User: The target is ribosomal protein L7Ae from Eubacteriales.

Target sequence: MKNQVLSLLGIARRAGRLSLGHDAVDEALKKREAKLIILARDVSARTATHAQKAAQQAEIPCLALADGMEEIGMALGKKAGVIAVNDQGFAKRLTELANEAADKREG

Starting minibinder: QRLEKLFSLEEGDIKINLYIIGEAGKDEYYLLARVFYRKGKNEKFKPVFISAWPAVPDSDDPKENRKVIKESAKEVLEFAKKIIKKQQ

Backbone model:
């Protein structure tokens, strides 16, 4: 089974367009490089709250994946609960794919 | 993982659907918000984005939990207005 969101994240990482983890994501937000924040399904409420508030302040979306940190780690080669996508093209395509996946999950 | 709609809020040409994401037996709850937009009253709503919204509806009083969910939906709506305006 092919997971298009995780596949595109892997491509974005190899293109140097991701920041992984709390410190790198906060740096990308401060520099206004982040275009989308991504959360793994299984982050704590505290982590999700911090990330969502930061995304709101930056006026960018905060996308919650159906995939957990383990699946993300397998796709990226490094586990991460919070990710910044630092490219508008990747951010747009990831959002489209996530919406397509969510459509299928609603029945 | 099926998404089951918990709450829906529609204001003008923006619609917000909220879903709860969490595991049974844990204290952690997230709201997942799907945001939809239509270009006019006769147009279909199309998905725009999905946003995490960490709400903790963990009261023993169902009225307090419902209030937290409704307040979260209003916050998501205001956020959605900003995002959609930037995309215009």
């Amino acid at each position: 089974m092919k997971n298009q969101v995780l596949s595109l994240l892997g491509i974005a990482r190899r293109a140097g367009r991701l920041s992984l983890g709390h410190d790198a994501v906060d740096e990308a937000l401060k520099k206004r490089e982040a275009k989308l924040i991504i959360l793994a399904r299984d982050v704590s409420a505290r982590t999700a709250t911090h990330a969502q508030k930061a995304a709101q302040q930056a006026e960018i979306p905060c996308l919650a994946l159906a995939d957990g940190m383990e699946e993300i780690g397998m796709a990226l080669g490094k586990k991460a609960g919070v990710i910044a996508v630092n490219d508008q093209g990747f951010a747009k395509r990831l959002t489209e794919l996530a919406n397509e996946a969510a459509d299928k999950r609603e029945g | 993982q099926r998404l089951e709609k918990l709450f829906s809020l529609e204001e003008g040409d923006i619609k917000i659907n909220l879903y709860i994401i969490g595991e049974a037996g844990k204290d952690e709850y997230y709201l997942l918000a799907r945001v939809f937009y239509r270009k006019g009253k006769n147009e279909k709503f199309k998905p725009v984005f999905i946003s995490a919204w960490p709400a903790v509806p963990d009261s023993d009083d169902p009225k307090e939990n419902r209030k937290v969910i409704k307040e979260s939906a209003k916050e998501v709506l205001e956020f959605a207005k900003k995002i959609i305006k930037k995309q215009q």

Model: Every structure and binding outcome here is computed rather than measured.

User: Do the binder swaps Glu28→Arg and Ser51→Gly leave binding unchanged?

Model: No, predicted binding goes down, so the starting design remains the template. In the binder's third strand, position 28 trades contact with target Ser44 for Asp42. In the fourth, Ser51 hydrogen-bonds to target Gln52 and the Cys62 backbone, whereas glycine only grazes the target. Losing that hydroxyl may be the cost, though neither swap is tested alone.

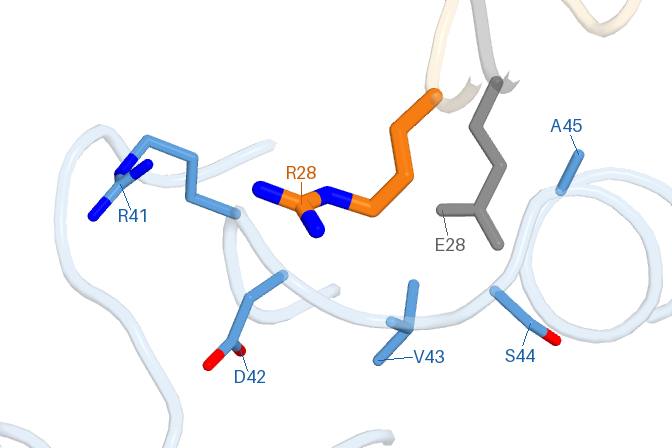
Glu28→Arg near target Asp42 and Ser44, with the old side chain gray, the new one orange and target residues blue. These views use one predicted model apiece and draw its polar contacts as dashes; the discussion ignores those that don't recur across predictions.

User: Do Leu3→Arg and Ile50→Gln help or hurt?

Model: They hurt badly, leaving no reliable predicted complex. In the template, loop residue Leu3 rests against target Ala102, Arg105 and Glu106, while Ile50, in the fourth strand, meets target Leu63, Ala98 and Asn99. Both swaps replace a hydrophobic contact residue, and either could be responsible.

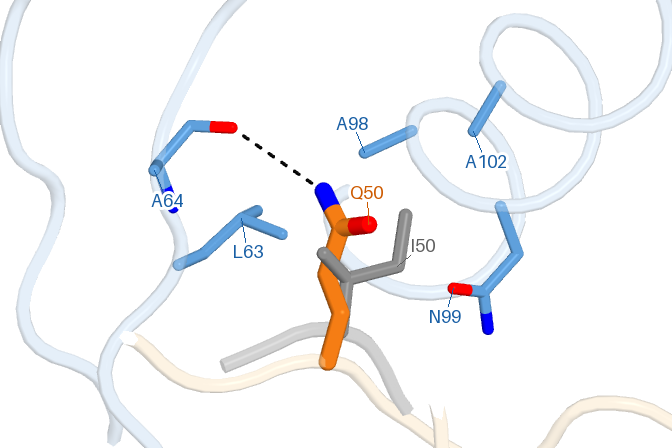
Ile50→Gln beside target Leu63, Ala98 and Asn99.

User: Does the mutant with Tyr30→Met and Ile50→Asn weaken or strengthen the association?

Model: It weakens the predicted association sharply. The binder gives up the third-strand ring that touches target Ala48 and the isoleucine against target Leu63 and Ala98. With no dependable placement for the mutant, its new contacts are unknown.

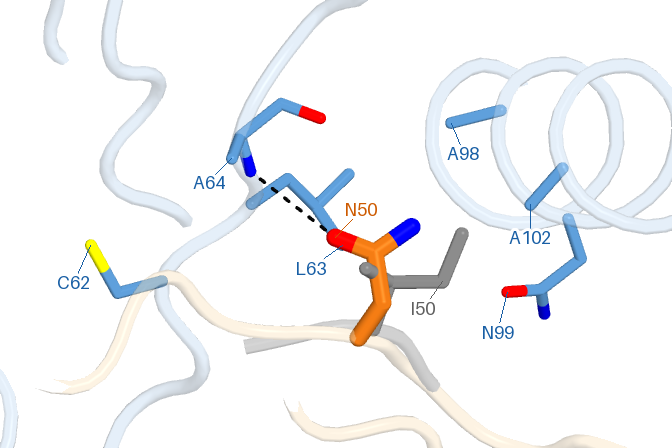
Ile50→Asn near target Leu63, Ala98 and Ala102.

User: Do Leu3→Met and Phe49→His leave affinity intact?

Model: No, predicted affinity drops steeply, and no convincing bound structure emerges. Binder Phe49, in the fourth strand, lies against target Pro61. Proline pairs well with aromatic faces, and the smaller, more polar histidine may serve it poorly. Methionine could also fit less well against target Ala102 and Arg105.

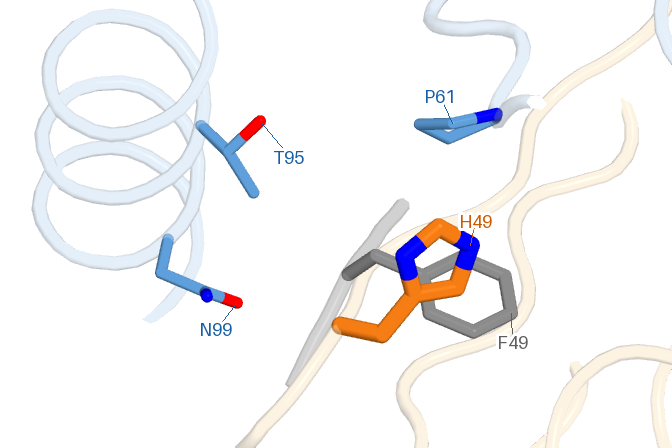
Phe49→His with target Pro61, Thr95 and Asn99.

User: Do Ala52→Asn and Asp58→Leu reduce how well the binder holds on?

Model: No, the modelled hold becomes firmer, and this mutant becomes the template. The contacts don't explain why. Binder position 52, in the fourth strand, keeps its backbone hydrogen bond with target Cys62, and loop position 58 has no lasting target contact before or after. Binder Arg34 even loses a hydrogen bond to the target's Asn99 backbone.

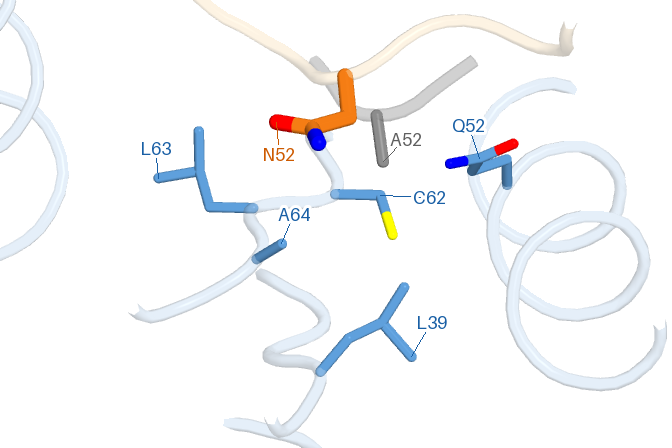
Ala52→Asn beside target Gln52 and Cys62.

User: Do Ile50→Leu and Asn52→Ala leave binding unchanged?

Model: No, predicted binding goes up, and both swaps join Leu58 in the template. Binder Leu50 still covers target Leu63 and Ala98 but no longer Asn99, and the restored Ala52 keeps the backbone bond to target Cys62. Phe79 and Ile83, on the binder's helix, regain contact with target Ile60. Leucine's different branching may let the surfaces settle together, although the return to alanine could contribute.

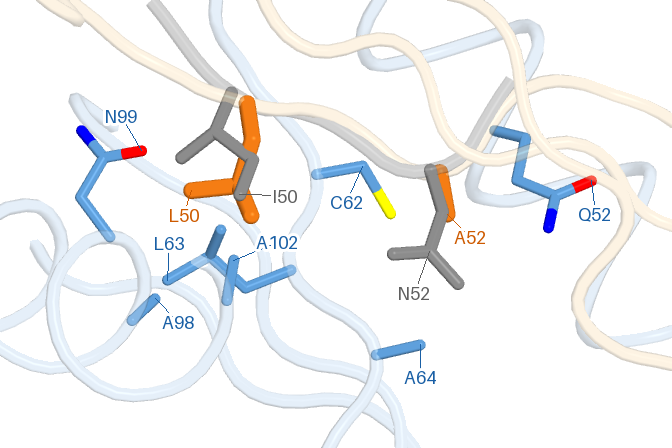
Ile50→Leu and Asn52→Ala with target Cys62, Leu63 and Ala98.

User: Do Arg2→Trp and Pro47→Leu help or hurt?

Model: They hurt greatly in the prediction, which cannot place the binder with confidence. In the template, loop residue Arg2 only brushes the target's last residues, and fourth-strand Pro47 grazes target Asn99. Little direct contact is at stake, so added bulk or the loss of proline's rigidity may be the trouble.

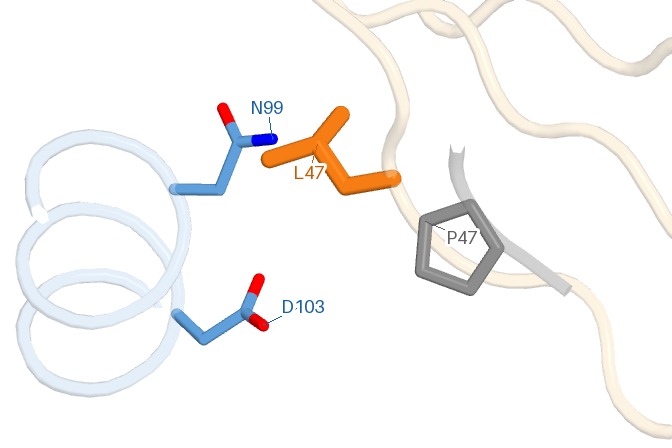
Pro47→Leu near target Asn99 and Asp103.

User: Does the mutant with Arg2→Lys and Leu50→Asn weaken or strengthen the association?

Model: It does neither appreciably in the model, so the template stays. Binder Lys2 skims target Arg105, and Asn50 makes only glancing contacts where leucine sat against target Leu63 and Ala98. Other contacts shift, and new ones may compensate, including binder Tyr30 against target Ala64 and a hydrogen bond from the binder's Val48 backbone to target Asn99. A polar residue at 50 can thus be tolerated, which cautions against blaming that position alone for the earlier losses.

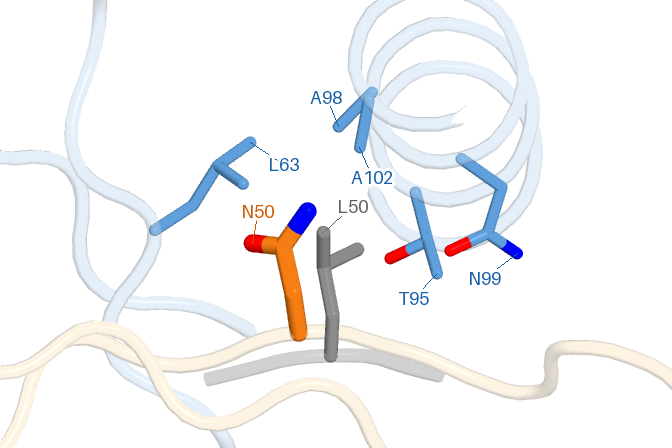
Leu50→Asn beside target Leu63, Ala98 and Asn99.

User: Do Arg2→Tyr and Arg34→Phe leave affinity intact?

Model: No, expected affinity falls sharply, with no trustworthy bound arrangement. Binder Arg34, in the third strand, forms salt bridges with target Asp103 and Glu106, hydrogen-bonds to Asn99 and lies against Ala102. Phenylalanine offers neither charge nor hydrogen bonds, which probably matters more than replacing the lightly engaged Arg2.

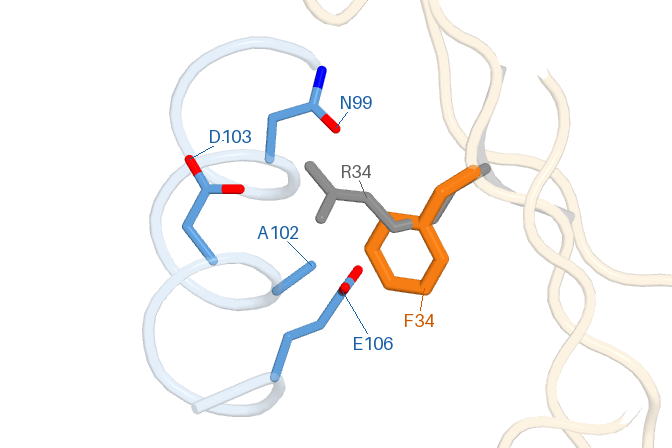
Arg34→Phe laid onto the template's pose, near target Asn99, Asp103 and Glu106.

User: Do Tyr30→Leu and Val48→Asn reduce the binder's hold?

Model: No, the predicted hold is firmer, and both swaps enter the template. Binder Tyr30 touches target Ala45 and Ala48, whereas Leu30 makes no consistent contact. Binder position 48, in the fourth strand, only brushes target Thr95 and Asn99 with either side chain. The contacts leave the gain unexplained, but the tyrosine appears dispensable.

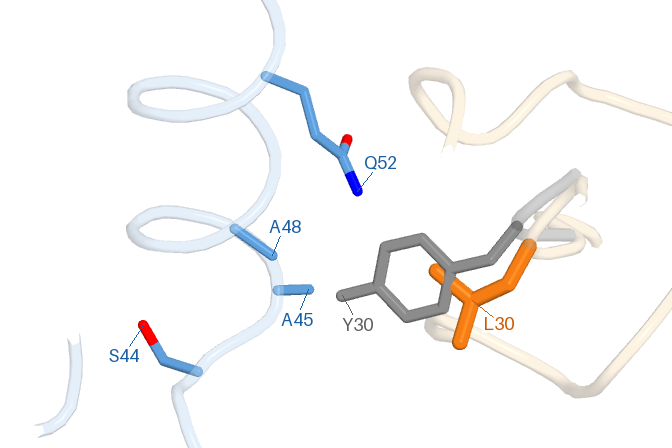
Tyr30→Leu near target Ala45 and Ala48.

User: Do Leu3→Val and Ser51→Arg leave binding unchanged?

Model: No, computed binding goes far down, and the binder's position becomes uncertain. Its small Ser51 sits against target Pro61 and hydrogen-bonds to the Cys62 backbone, where arginine may not fit. Valine also shortens the side chain that meets target Ala102 and Arg105.

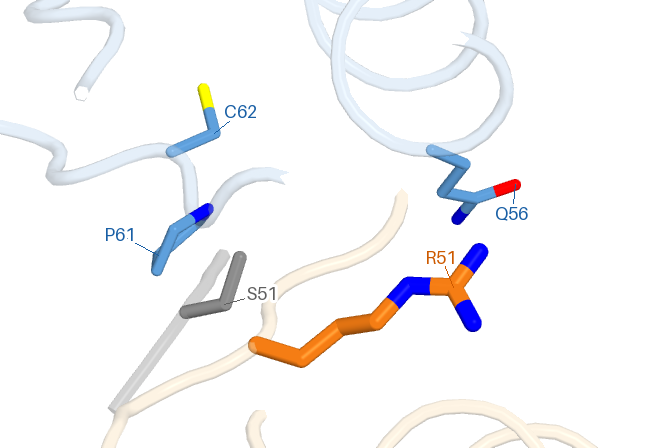
Ser51→Arg laid onto the template's pose, beside target Gln56, Pro61 and Cys62.

User: Do Ser51→Leu and Trp53→Ser help or hurt?

Model: They hurt predicted binding severely. Binder Leu51 still touches target Pro61 but lacks the hydroxyl that bonds to Cys62. Along the same strand, Trp53 leans on target Gln56, while serine only just reaches target Gln52. Binder Phe49 also leaves target Pro61, and binder Phe79 and Lys82 lose their packing against target Glu59. New contacts from binder Ile21 and Ala24 suggest a shifted, poorer fit.

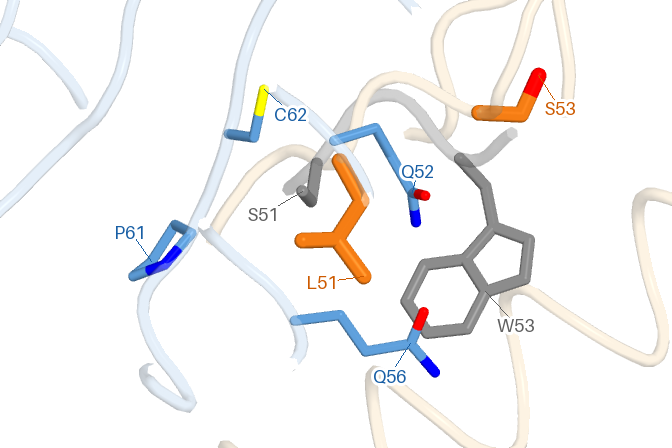
Ser51→Leu and Trp53→Ser with target Gln52, Gln56, Pro61 and Cys62.

User: Does the mutant with Leu3→Val and Lys82→Thr weaken or strengthen the association?

Model: It weakens the modelled association greatly. Binder Leu3 nestles against target Ala102 and Arg105 and shares a backbone hydrogen bond with the latter. Valine scarcely reaches Arg105, and binder Gln1 loses its own bond to that residue. On the binder's helix, Thr82 still touches target Glu59 but cannot form lysine's salt bridge. Two separate anchors seem to loosen at once.

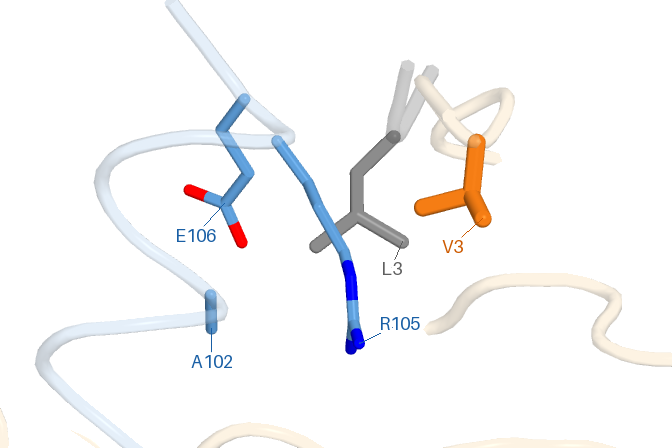
Leu3→Val beside target Ala102, Arg105 and Glu106.

User: Do Arg34→Leu and Ala52→Glu leave affinity intact?

Model: No, predicted affinity plunges, with no credible complex. Leucine cannot reproduce arginine's salt bridges to target Asp103 and Glu106. Binder Ala52 sits against target Gln52 while pairing with the Cys62 backbone, and a longer, charged glutamate may crowd that spot. Either swap could account for the loss.

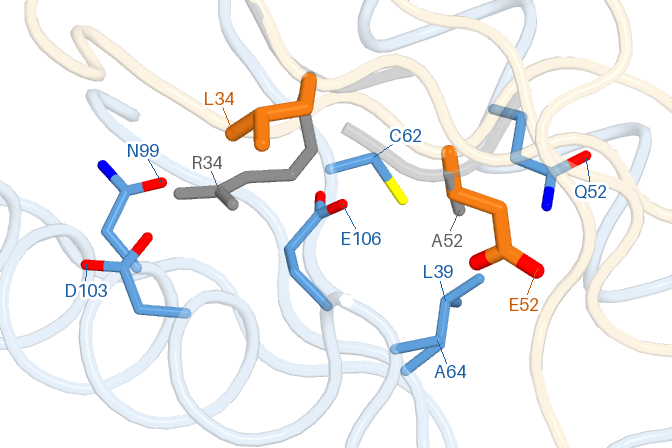
Ala52→Glu and Arg34→Leu laid onto the template's pose, with target Gln52, Cys62, Asp103 and Glu106.

User: Do Leu3→Ser and Arg34→Gln reduce how well the binder holds on?

Model: Yes, the expected hold is much reduced, and the model finds no reliable docking. Glutamine can hydrogen-bond but has no positive charge for target Asp103 and Glu106, while serine offers little nonpolar surface to Ala102 and Arg105. Both swaps plausibly loosen the grip on the target's C-terminal end.

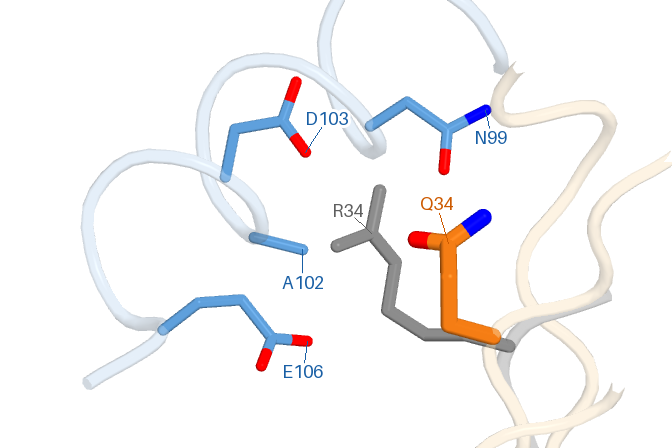
Arg34→Gln laid onto the template's pose, near target Asn99, Asp103 and Glu106.

User: Do Phe79→Trp and Ile83→Leu leave binding unchanged?

Model: No, predicted binding goes down. On the binder's helix, Phe79 contacts target Gln56, Glu59 and Ile60, whereas tryptophan keeps Gln56 and trades the other two for Pro61. Binder Leu83 meets target Glu59, Ile60 and Pro61, just as isoleucine does. The larger ring is the likelier cause, though the swaps are not separated.

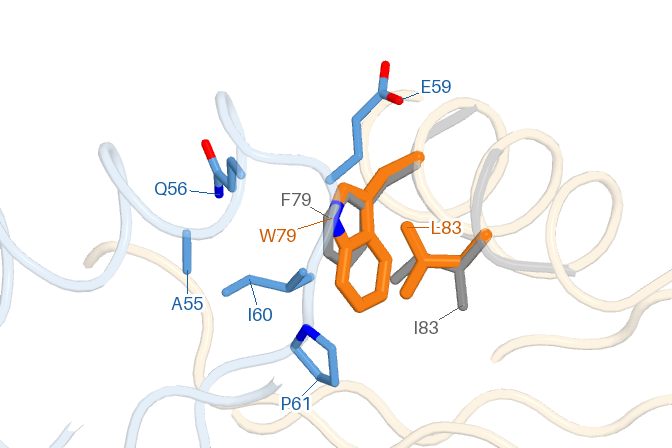
Phe79→Trp and Ile83→Leu with target Gln56, Glu59, Ile60 and Pro61.

User: Do Arg34→Glu and Lys82→Arg help or hurt?

Model: They hurt heavily, leaving no well-defined predicted complex. Binder Arg82 keeps the charge that suits target Glu59, but Glu34 would put a negative charge beside target Asp103 and Glu106. Losing the positive charge at 34 is the likely cause, since every mutant lacking it fares far worse, though each carries a second swap.

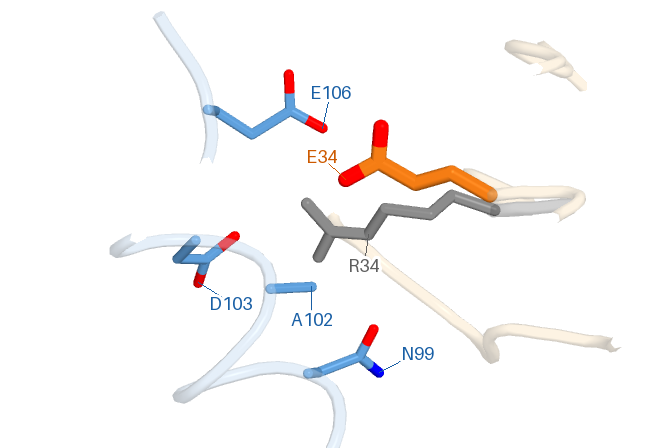
Arg34→Glu laid onto the template's pose, beside target Asp103 and Glu106.

User: Which design ranks best overall?

Model: The template carrying Tyr30→Leu, Val48→Asn, Ile50→Leu and Asp58→Leu. It is predicted to bind far better than the starting design, and its interface is modelled with confidence.

Final sequence: QRLEKLFSLEEGDIKINLYIIGEAGKDEYLLLARVFYRKGKNEKFKPNFLSAWPAVPLSDDPKENRKVIKESAKEVLEFAKKIIKKQQ

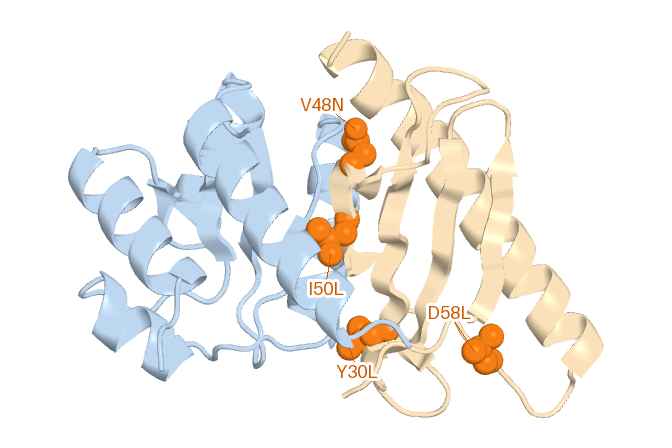
The final complex, with the target pale blue, the binder pale orange and side chains that differ from the start as orange spheres.

User: What does this target want from a binder?

Model: Because the swaps come in pairs, each position's role is an inference. The predictions favor a binder strand that pairs with the backbone of target Cys62, with a small hydrogen-bonding serine at 51 and alanine at 52, where asparagine is also tolerated. Aromatic residues flank these, Phe49 for target Pro61 and Trp53 for target Gln56. Leucine at binder position 50 suits target Leu63 and Ala98, although asparagine passes in one setting.

Around that strand, they favor positive charges facing the target's acids: binder Arg34 for Asp103 and Glu106, and binder Lys82 for Glu59. They also favor well-fitted hydrophobic groups, with binder Leu3 against target Ala102 and Arg105, and binder Phe79 and Ile83 on the target loop around Ile60.

The predictions argue against removing or reversing the binder's charge at 34, replacing Leu3 or Ser51, shrinking the rings at 49 and 53, or enlarging the one at 79.